An exposed β-strand edge poses two chemical problems for a binder: pairing with its backbone hydrogen-bond groups, and accommodating the side chains on both faces. At this site on a bacterial VOC domain-containing protein, acidic, basic and hydrophobic groups lay close together. All structures and binding effects described here were computed, not measured.

Target sequence: MILGMNHFTVIAENPQATMDFYTGMLGLKEGFRPDLGFPGAWLYGEDTRHAILHVYFDRPVPAQRAGVIDHMAFTAKGLREVKARFDAAGWKYDLRRQAGALWQLFCHDPNGAKVELDFDKAEEP

Starting minibinder, 86 residues: GYTVTIKVKVKIKKNSVDVKIEVKDSDEEFPTYRQIFAGDPKYQIVYFPIKTKNFIVYVKIEIEKDDKGNFTVTIELKVEEKDPNQ

Here is the predicted structure of the unmutated complex.
């Protein structure tokens, strides 16, 4: 029986740009990673017991950046701050809120992976 | 019947385009909101529907940067009332 989402893995075309995006822009934290015999990083949410995003540093990036998994989504907080960071960096995004629903911010990481951030409906952009 | 109000705000800066769209369906308590932000766009077309309880608003946004660095933003809206059986 599935109990929940554990993690996604992304292949980093540029490891530093990928780490700057997920840790610097989006607030994930690099933490413990066992010796797996290849280079990468494990990234943790503020309150997560396990790494929710794994990053591979030395894998070839597929020519096709989209697949049957359309995107990954993260629960997030601080909508106004995240928007300000994206605006200041010139980072493209698509912010949506259906009437009375949570906020969804869609963007792409430096590798072309589609990312969704979900913010509580009470937040203000 | 029901009514729909659409508010569009466009902000053009030297190196960015910000388009905010708010759609209020008279049969809904809250508006539906969409914002497209483009950092340093050269040429882009963005097409998407905004769906409410009684309406579908099709949005097309075309952004073009000329040789002098000036942006032209063209927004086209097509509003359709939903079939009550949908």
């Amino acid at each position: 029986m599935i109990l929940g989402m554990n993690h996604f893995t992304v292949i980093a075309e540029n490891p530093q740009a990928t780490m700057d995006f997920y840790t610097g822009m989006l607030g994930l934290k690099e933490g413990f990673r066992p010796d797996l015999g290849f280079p990468g990083a494990w990234l943790y949410g503020e309150d997560t017991r396990h790494a929710i995003l794994h990053v591979y540093f030395d894998r070839p990036v597929p020519a096709q950046r989209a697949g049957v998994i359309d995107h990954m989504a993260f629960t997030a907080k601080g909508l106004r701050e995240v928007k300000a960071r994206f605006d200041a960096a010139g980072w493209k995004y698509d912010l949506r809120r259906q009437a009375g629903a949570l906020w969804q911010l869609f963007c792409h990481d430096p590798n072309g992976a589609k990312v969704e951030l979900d913010f509580d409906k009470a937040e203000e952009p | 019947g029901y009514t729909v109000t659409i508010k569009v705000k466009v902000k053009i800066k030297k190196n960015s385009v910000d388009v905010k769209i708010e759609v209020k369906d008279s049969d809904e308590e809250f508006p539906t909101y969409r914002q497209i932000f483009a950092g340093d766009p050269k040429y882009q077309i963005v097409y998407f529907p905004i769906k409410t309880k009684n309406f579908i608003v099709y949005v097309k946004i075309e952004i073009e940067k000329d040789d002098k660095g000036n942006f032209t933003v063209t927004i086209e809206l097509k509003v359709e009332e939903k079939d009550p059986n949908q």

The binder's third strand ran along the target's edge, with Tyr33, Gln35 and Phe37 making backbone hydrogen bonds to target Arg97, Leu95 and Tyr93, respectively. Each variant was compared with its parent, the best design up to that point.

## Variant 1: Q35E, V46E

With Q35E and V46E, the design was far superior by the score and became the parent. Glu35 kept the glutamine's contacts with target Tyr93 and Leu95 and added a salt bridge to Lys83 on a target helix. Binder Thr32 also gained a hydrogen bond to target Gln98. Position 46, on strand 4, made no steady contact before or after, so the new charge pair was the likelier cause, although neither replacement was tested alone.

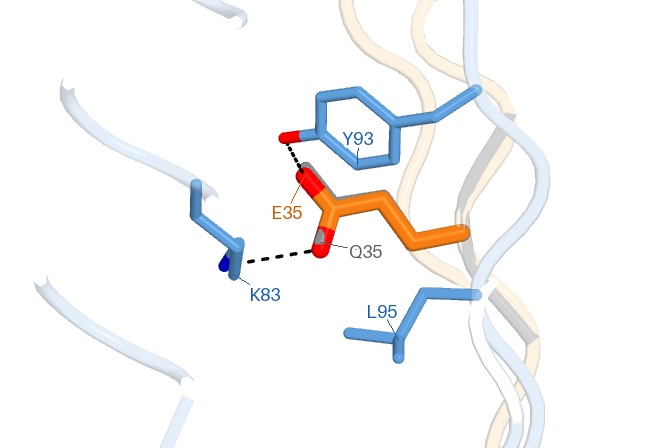
Q35E with target Lys83, Tyr93 and Leu95, showing the old side chain in gray, the new one in orange and target residues in blue. Only one of the repeated predictions is pictured each time, with dashes for its possible hydrogen bonds; the text counts only contacts that most of the models share.

## Variant 2: F30V, Y33A, R34W

F30V, Y33A and R34W together were far inferior by the score. In the parent, loop residue Phe30 lay against target Ala99 and Gly100, Tyr33 covered target Leu95 and Trp103, and Arg34 paired with target Asp94. The variant could not be placed reliably on the target, so its contacts offered no explanation.

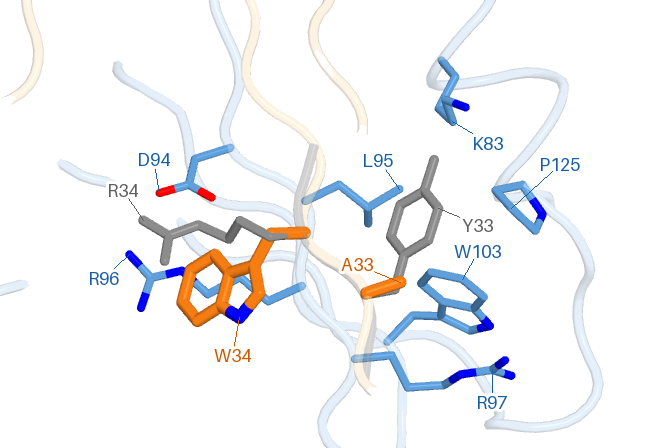
Y33A and R34W, laid onto the parent's pose, near target Asp94, Leu95, Arg96 and Trp103.

## Variant 3: F30E, A38F, Q44D

The combination of F30E, A38F and Q44D was superior by the score and was carried forward. Glu30 stayed against target Ala99 and hydrogen-bonded to the Gly100 backbone. Target Lys92, only grazed by Ala38 and Gln44, now met the ring of Phe38 on strand 3 and formed salt bridges with Asp44 and the inherited Glu46 on strand 4. This arrangement plausibly suited both the lysine's hydrocarbon stem and its charged tip.

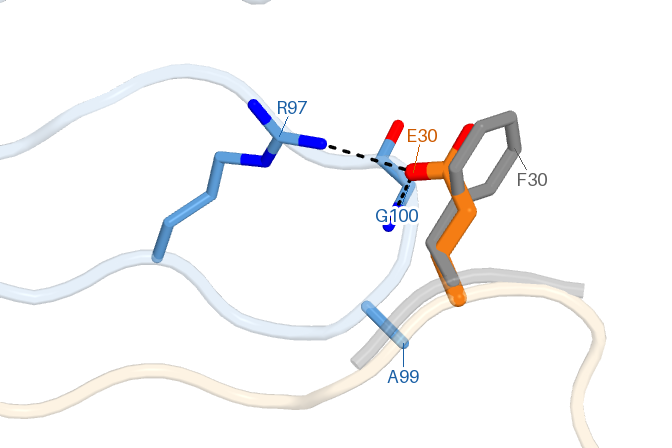
F30E beside target Arg97, Ala99 and Gly100.

## Variant 4: F37N, D44N

F37N with D44N gave a design inferior by the score. Phe37 had nestled among target Asp87, Gly90, Trp91 and Tyr93. Asn37 kept the Tyr93 contacts and hydrogen-bonded to Asp87, but covered less surface. Neutral Asn44 lost the salt bridge to target Lys92, which also lost contact with binder Phe38. Either replacement could have been costly.

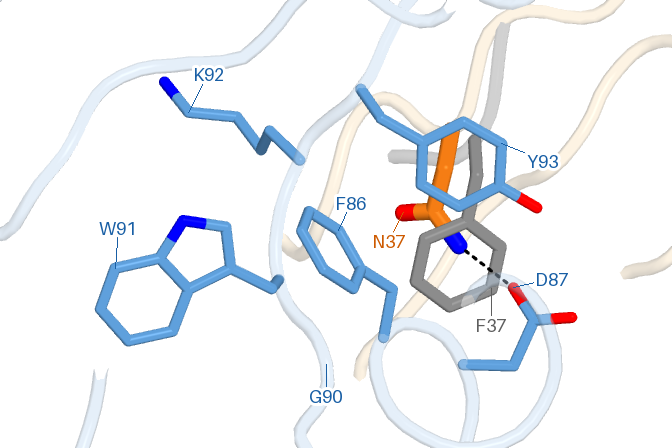
F37N among target Asp87, Gly90, Trp91 and Tyr93.

## Variant 5: R34V, F37M, D44H

By the score, R34V, F37M and D44H made a far inferior variant. The binder shifted, and the backbone of Met37 paired with target Leu95 instead of Tyr93, its side chain reaching target Trp103 and Pro125. Val34 and His44 made only glancing contacts. The lost salt bridges to target Asp94 and Lys92 may have helped hold the strands in register.

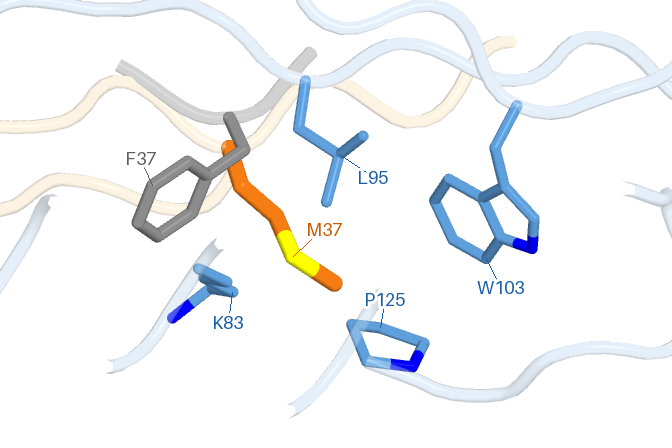
F37M, with the parent laid onto the new pose, near target Leu95, Trp103 and Pro125.

## Variant 6: E30M, R34Y

The pair E30M and R34Y proved far inferior by the score. Met30 still touched target Ala99 but lost the hydrogen bond to Gly100. Tyr34 rested against target Arg96 and no longer engaged Asp94. Removing the binder's positive charge from beside Arg96 apparently did not make up for the lost polar bonds.

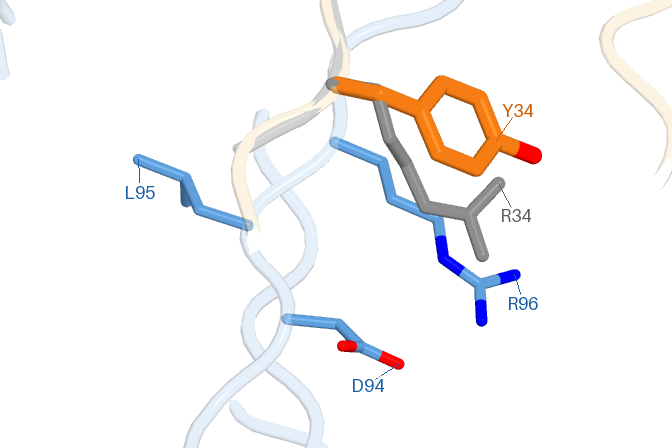
R34Y beside target Asp94, Leu95 and Arg96.

## Variant 7: E35A, T52S

E35A and T52S left the design far inferior by the score. Ala35 retained the backbone bond to target Leu95, but a methyl group could reach neither Lys83 nor Tyr93. Binder loop residue Thr52 had only brushed target Gln98, and Ser52 made no steady contact, so losing the glutamate probably mattered more.

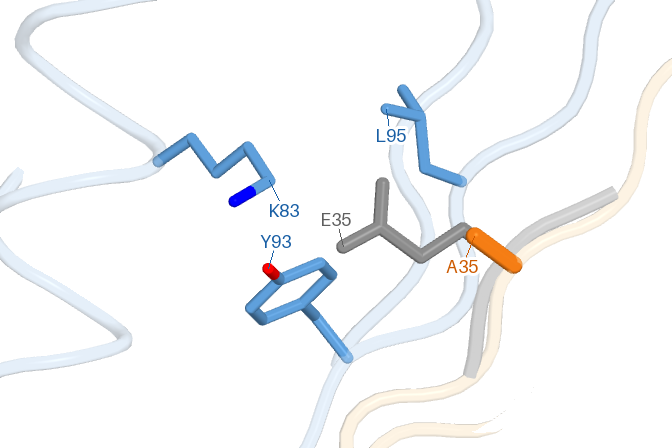
E35A with target Lys83, Tyr93 and Leu95.

## Variant 8: D18Y, R34Y, I36Q

A variant carrying D18Y, R34Y and I36Q was far inferior by the score. Position 18, on strand 2, remained peripheral, and Gln36 lay against target Asp94 as isoleucine had. Tyr34 hydrogen-bonded to Asp94, perhaps a poor substitute for a charge pair. Binder Tyr33 and Asp44 also lost their respective contacts with target Leu95 and Lys92.

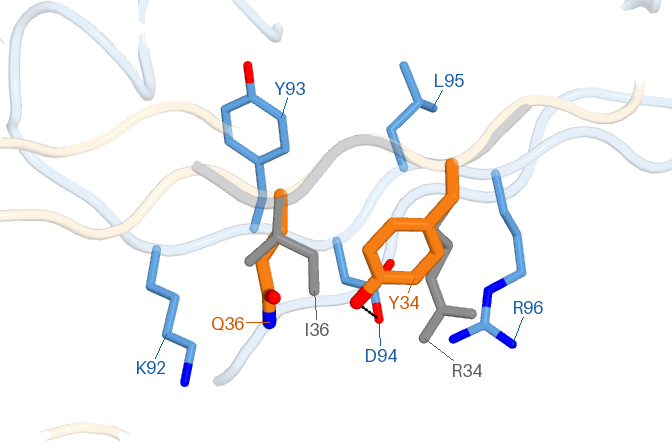
R34Y and I36Q along the target segment from Lys92 to Arg96.

## Variant 9: Y33W, F37N

Y33W combined with F37N was inferior by the score. Trp33 preserved the backbone pairing and the contact with target Trp103, but leaned on Arg97 instead of Leu95. Asn37 again traded broad ring contacts for a hydrogen bond to target Asp87. Poorer nonpolar coverage at either position could have accounted for the result.

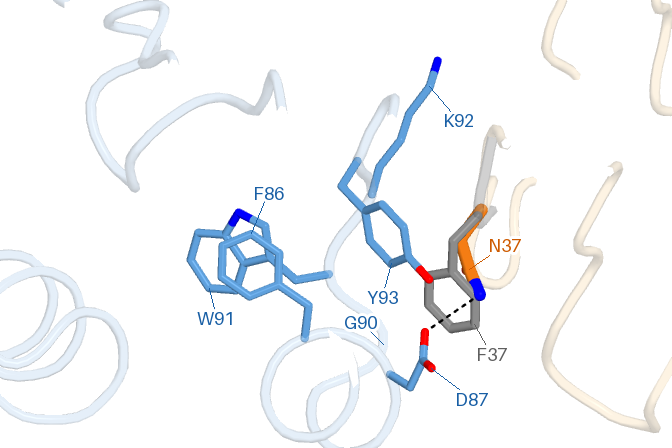
F37N near target Phe86, Asp87, Trp91 and Tyr93.

## Variant 10: T32Y, R34Y, F38E

After T32Y, R34Y and F38E, all on strand 3, the design was far inferior by the score. Tyr32 touched target Gln98 and Ala99 without threonine's hydrogen bonds, and Tyr34 touched target Asp94 without a salt bridge. The backbone bond from binder Lys51 to Gln98 also disappeared. Glu38 gained a salt bridge to target Lys92, evidently too little to compensate.

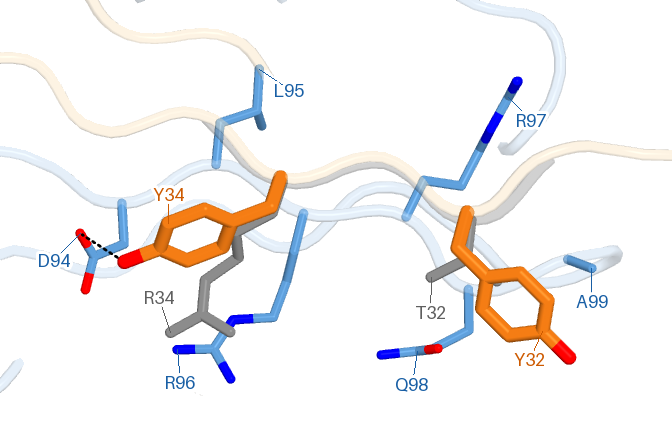
R34Y and T32Y with target Asp94, Arg96, Gln98 and Ala99.

## Variant 11: E35Y, G39T, K51Y

The replacements E35Y, G39T and K51Y were jointly far inferior by the score. No dependable binding arrangement emerged, leaving the cause uncertain. Tyrosine could not supply the charge that Glu35 had offered target Lys83. In the parent, Gly39 on strand 3 had grazed target Gly90, and Lys51 on strand 4 had bonded to target Gln98.

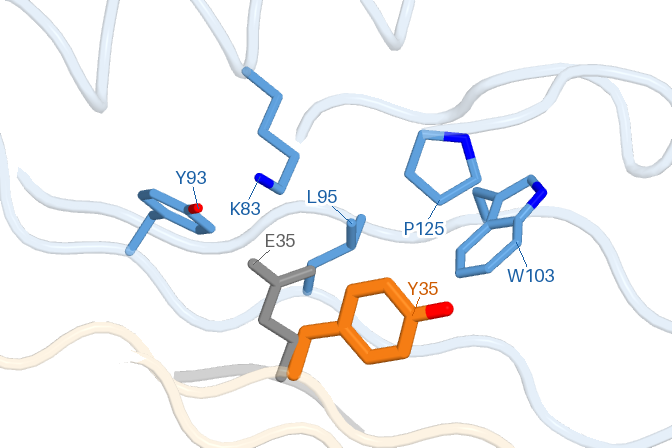
E35Y with target Lys83, Tyr93, Leu95 and Trp103.

## Variant 12: T32I, F37N, K51T

T32I, F37N and K51T yielded a design far inferior by the score. Ile32, branched like threonine but lacking its hydroxyl, touched target Gln98 without hydrogen bonding, and Thr51 lost contact with that residue. Asn37 behaved as before. Since the other Asn37 variants suffered less, the losses around Gln98 probably added to the cost.

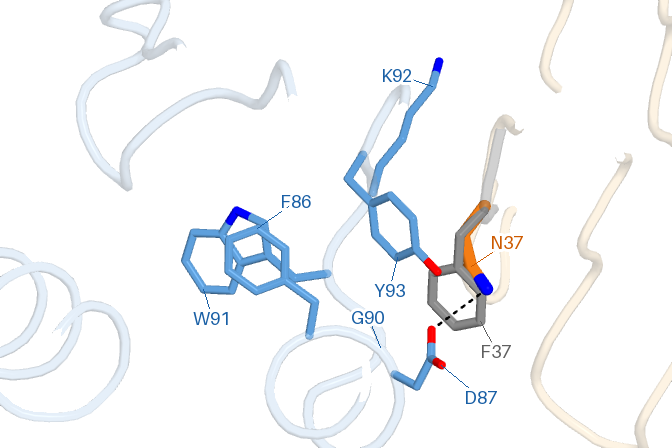
F37N beside target Asp87, Gly90, Trp91 and Tyr93.

## Variant 13: T32Q, I36K

By the score, T32Q with I36K was far inferior to the parent. Gln32 kept the bond to the target's Ala99 backbone, but both it and binder Lys51 lost their hydrogen bonds to target Gln98. Lys36 added a salt bridge to target Asp94, which isoleucine had simply rested against, yet this did not rescue the design.

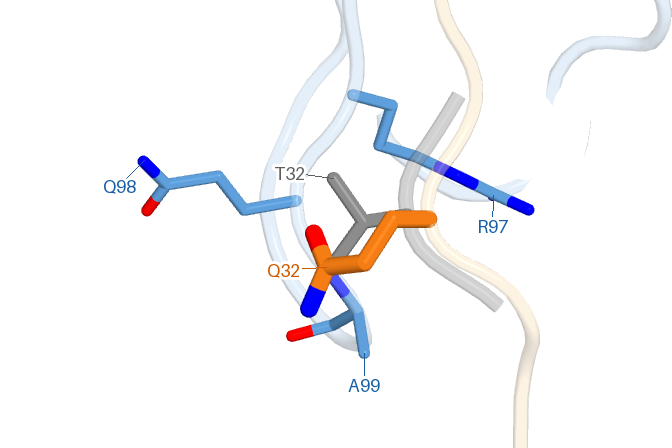
T32Q near target Arg97, Gln98 and Ala99.

## Variant 14: D18H, E30N, F37Y

With D18H, E30N and F37Y, the variant was inferior by the score. Tyr37 retained the phenylalanine's contacts and added a hydrogen bond to target Asp87, while His18 stayed marginal. Asn30 lost the bond to target Gly100, and target Leu95 contacted binder Glu35 in place of the Tyr33 ring. These losses may have contributed, though a cost from the new hydroxyl could not be excluded.

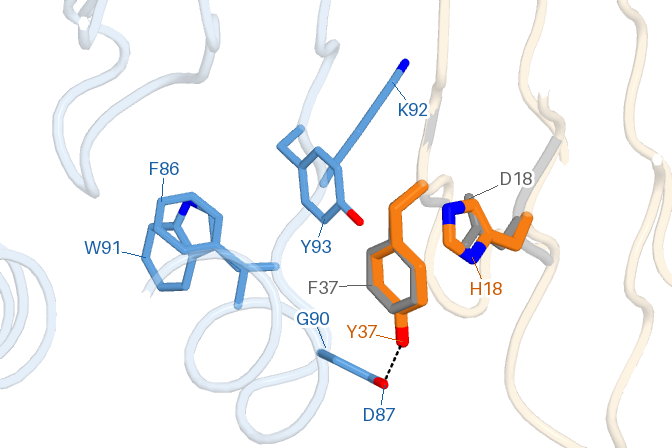
F37Y and D18H with target Asp87, Gly90, Trp91 and Tyr93.

## Variant 15: E30G, P31E, R34W

Introducing E30G, P31E and R34W made the design far inferior by the score. The binder sat differently, and its loop positions 30 and 31 lost touch with the target around Ala99. Trp34 lay against target Arg96 and Gln98, away from Asp94. A more flexible loop, the missing charge pair or both could have allowed the shift.

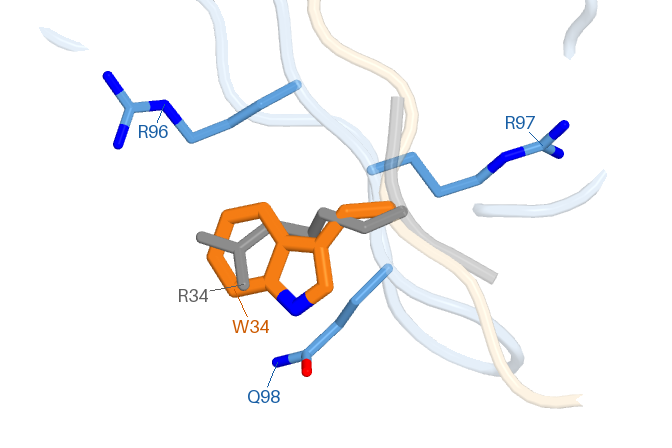
R34W, with the parent laid onto the new pose, beside target Arg96, Arg97 and Gln98.

## Variant 16: R34Q, I36R

R34Q and I36R, which moved the arginine along strand 3, were far inferior by the score. Gln34 touched only target Arg96. Arg36 took over the salt bridge to target Asp94, still close to the like charge of Arg96. The outcome suggested that the position supplying the positive charge mattered, or that Ile36 was itself useful.

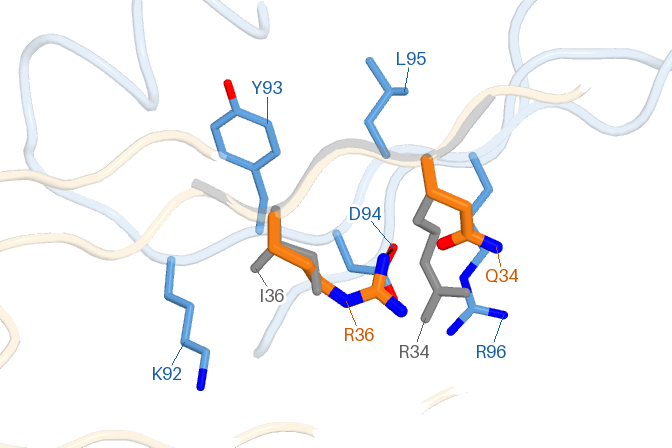
R34Q and I36R opposite target Lys92, Asp94 and Arg96.

## Variant 17: R34N, I36K, F37Y

The design with R34N, I36K and F37Y was far inferior by the score. The short Asn34 scarcely reached the target, while Lys36 paired with target Asp94 near Arg96. Tyr37 kept the ring contacts and bonded to the target's Asp87 backbone. Again, a cation at 36 appeared unable to stand in for Arg34.

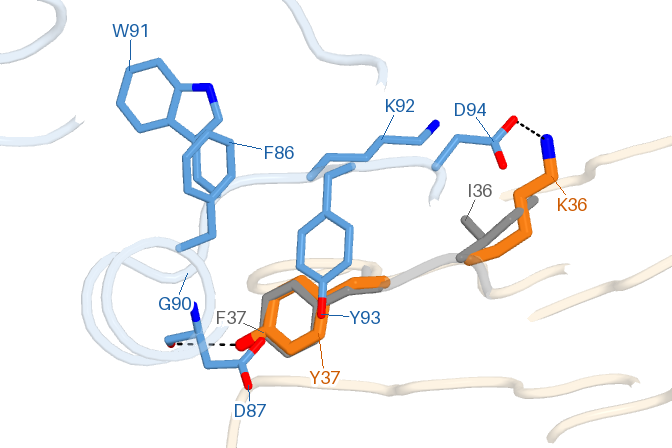
F37Y and I36K with target Asp87, Trp91, Tyr93 and Asp94.

## The best design and its interface

Variant 3 was the best overall. It carried F30E, Q35E, A38F, Q44D and V46E, was far superior to the start by the score, and had a confidently predicted interface.

Final sequence: GYTVTIKVKVKIKKNSVDVKIEVKDSDEEEPTYREIFFGDPKYDIEYFPIKTKNFIVYVKIEIEKDDKGNFTVTIELKVEEKDPNQ

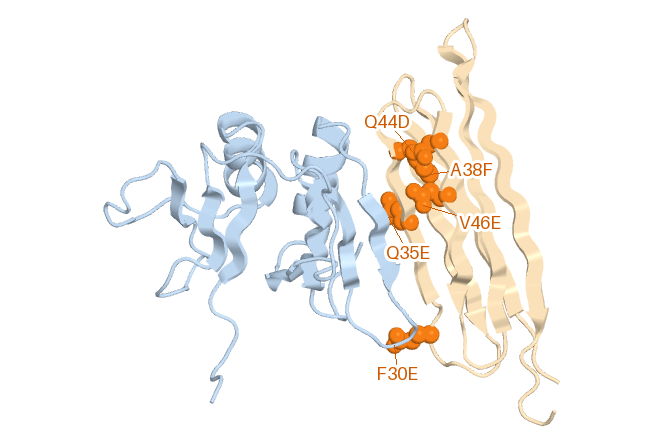
The whole final complex, with the target pale blue, the binder pale orange and side chains that differ from the start as orange spheres.

The predictions favored a binder strand paired with the target backbone from Tyr93 to Arg97. On one face, Tyr33 covered target Leu95 and Trp103, Glu35 met target Lys83 and Tyr93, and Phe37 set an aromatic ring between the target's helix and strand. On the other, Arg34 paired with target Asp94 beside nonpolar Ile36, and the small hydroxyl-bearing Thr32 bonded to target Gln98 and Ala99. At the margins, Glu30 bonded to the target loop, while Phe38, Asp44 and Glu46 surrounded target Lys92.

The predictions disfavored variants that removed the charge at binder position 34 or 35, enlarged residue 32, put a cation at 36 or replaced Phe37, even when a new hydrogen bond or salt bridge appeared. Because replacements always came in groups, each of these positional preferences remained an inference.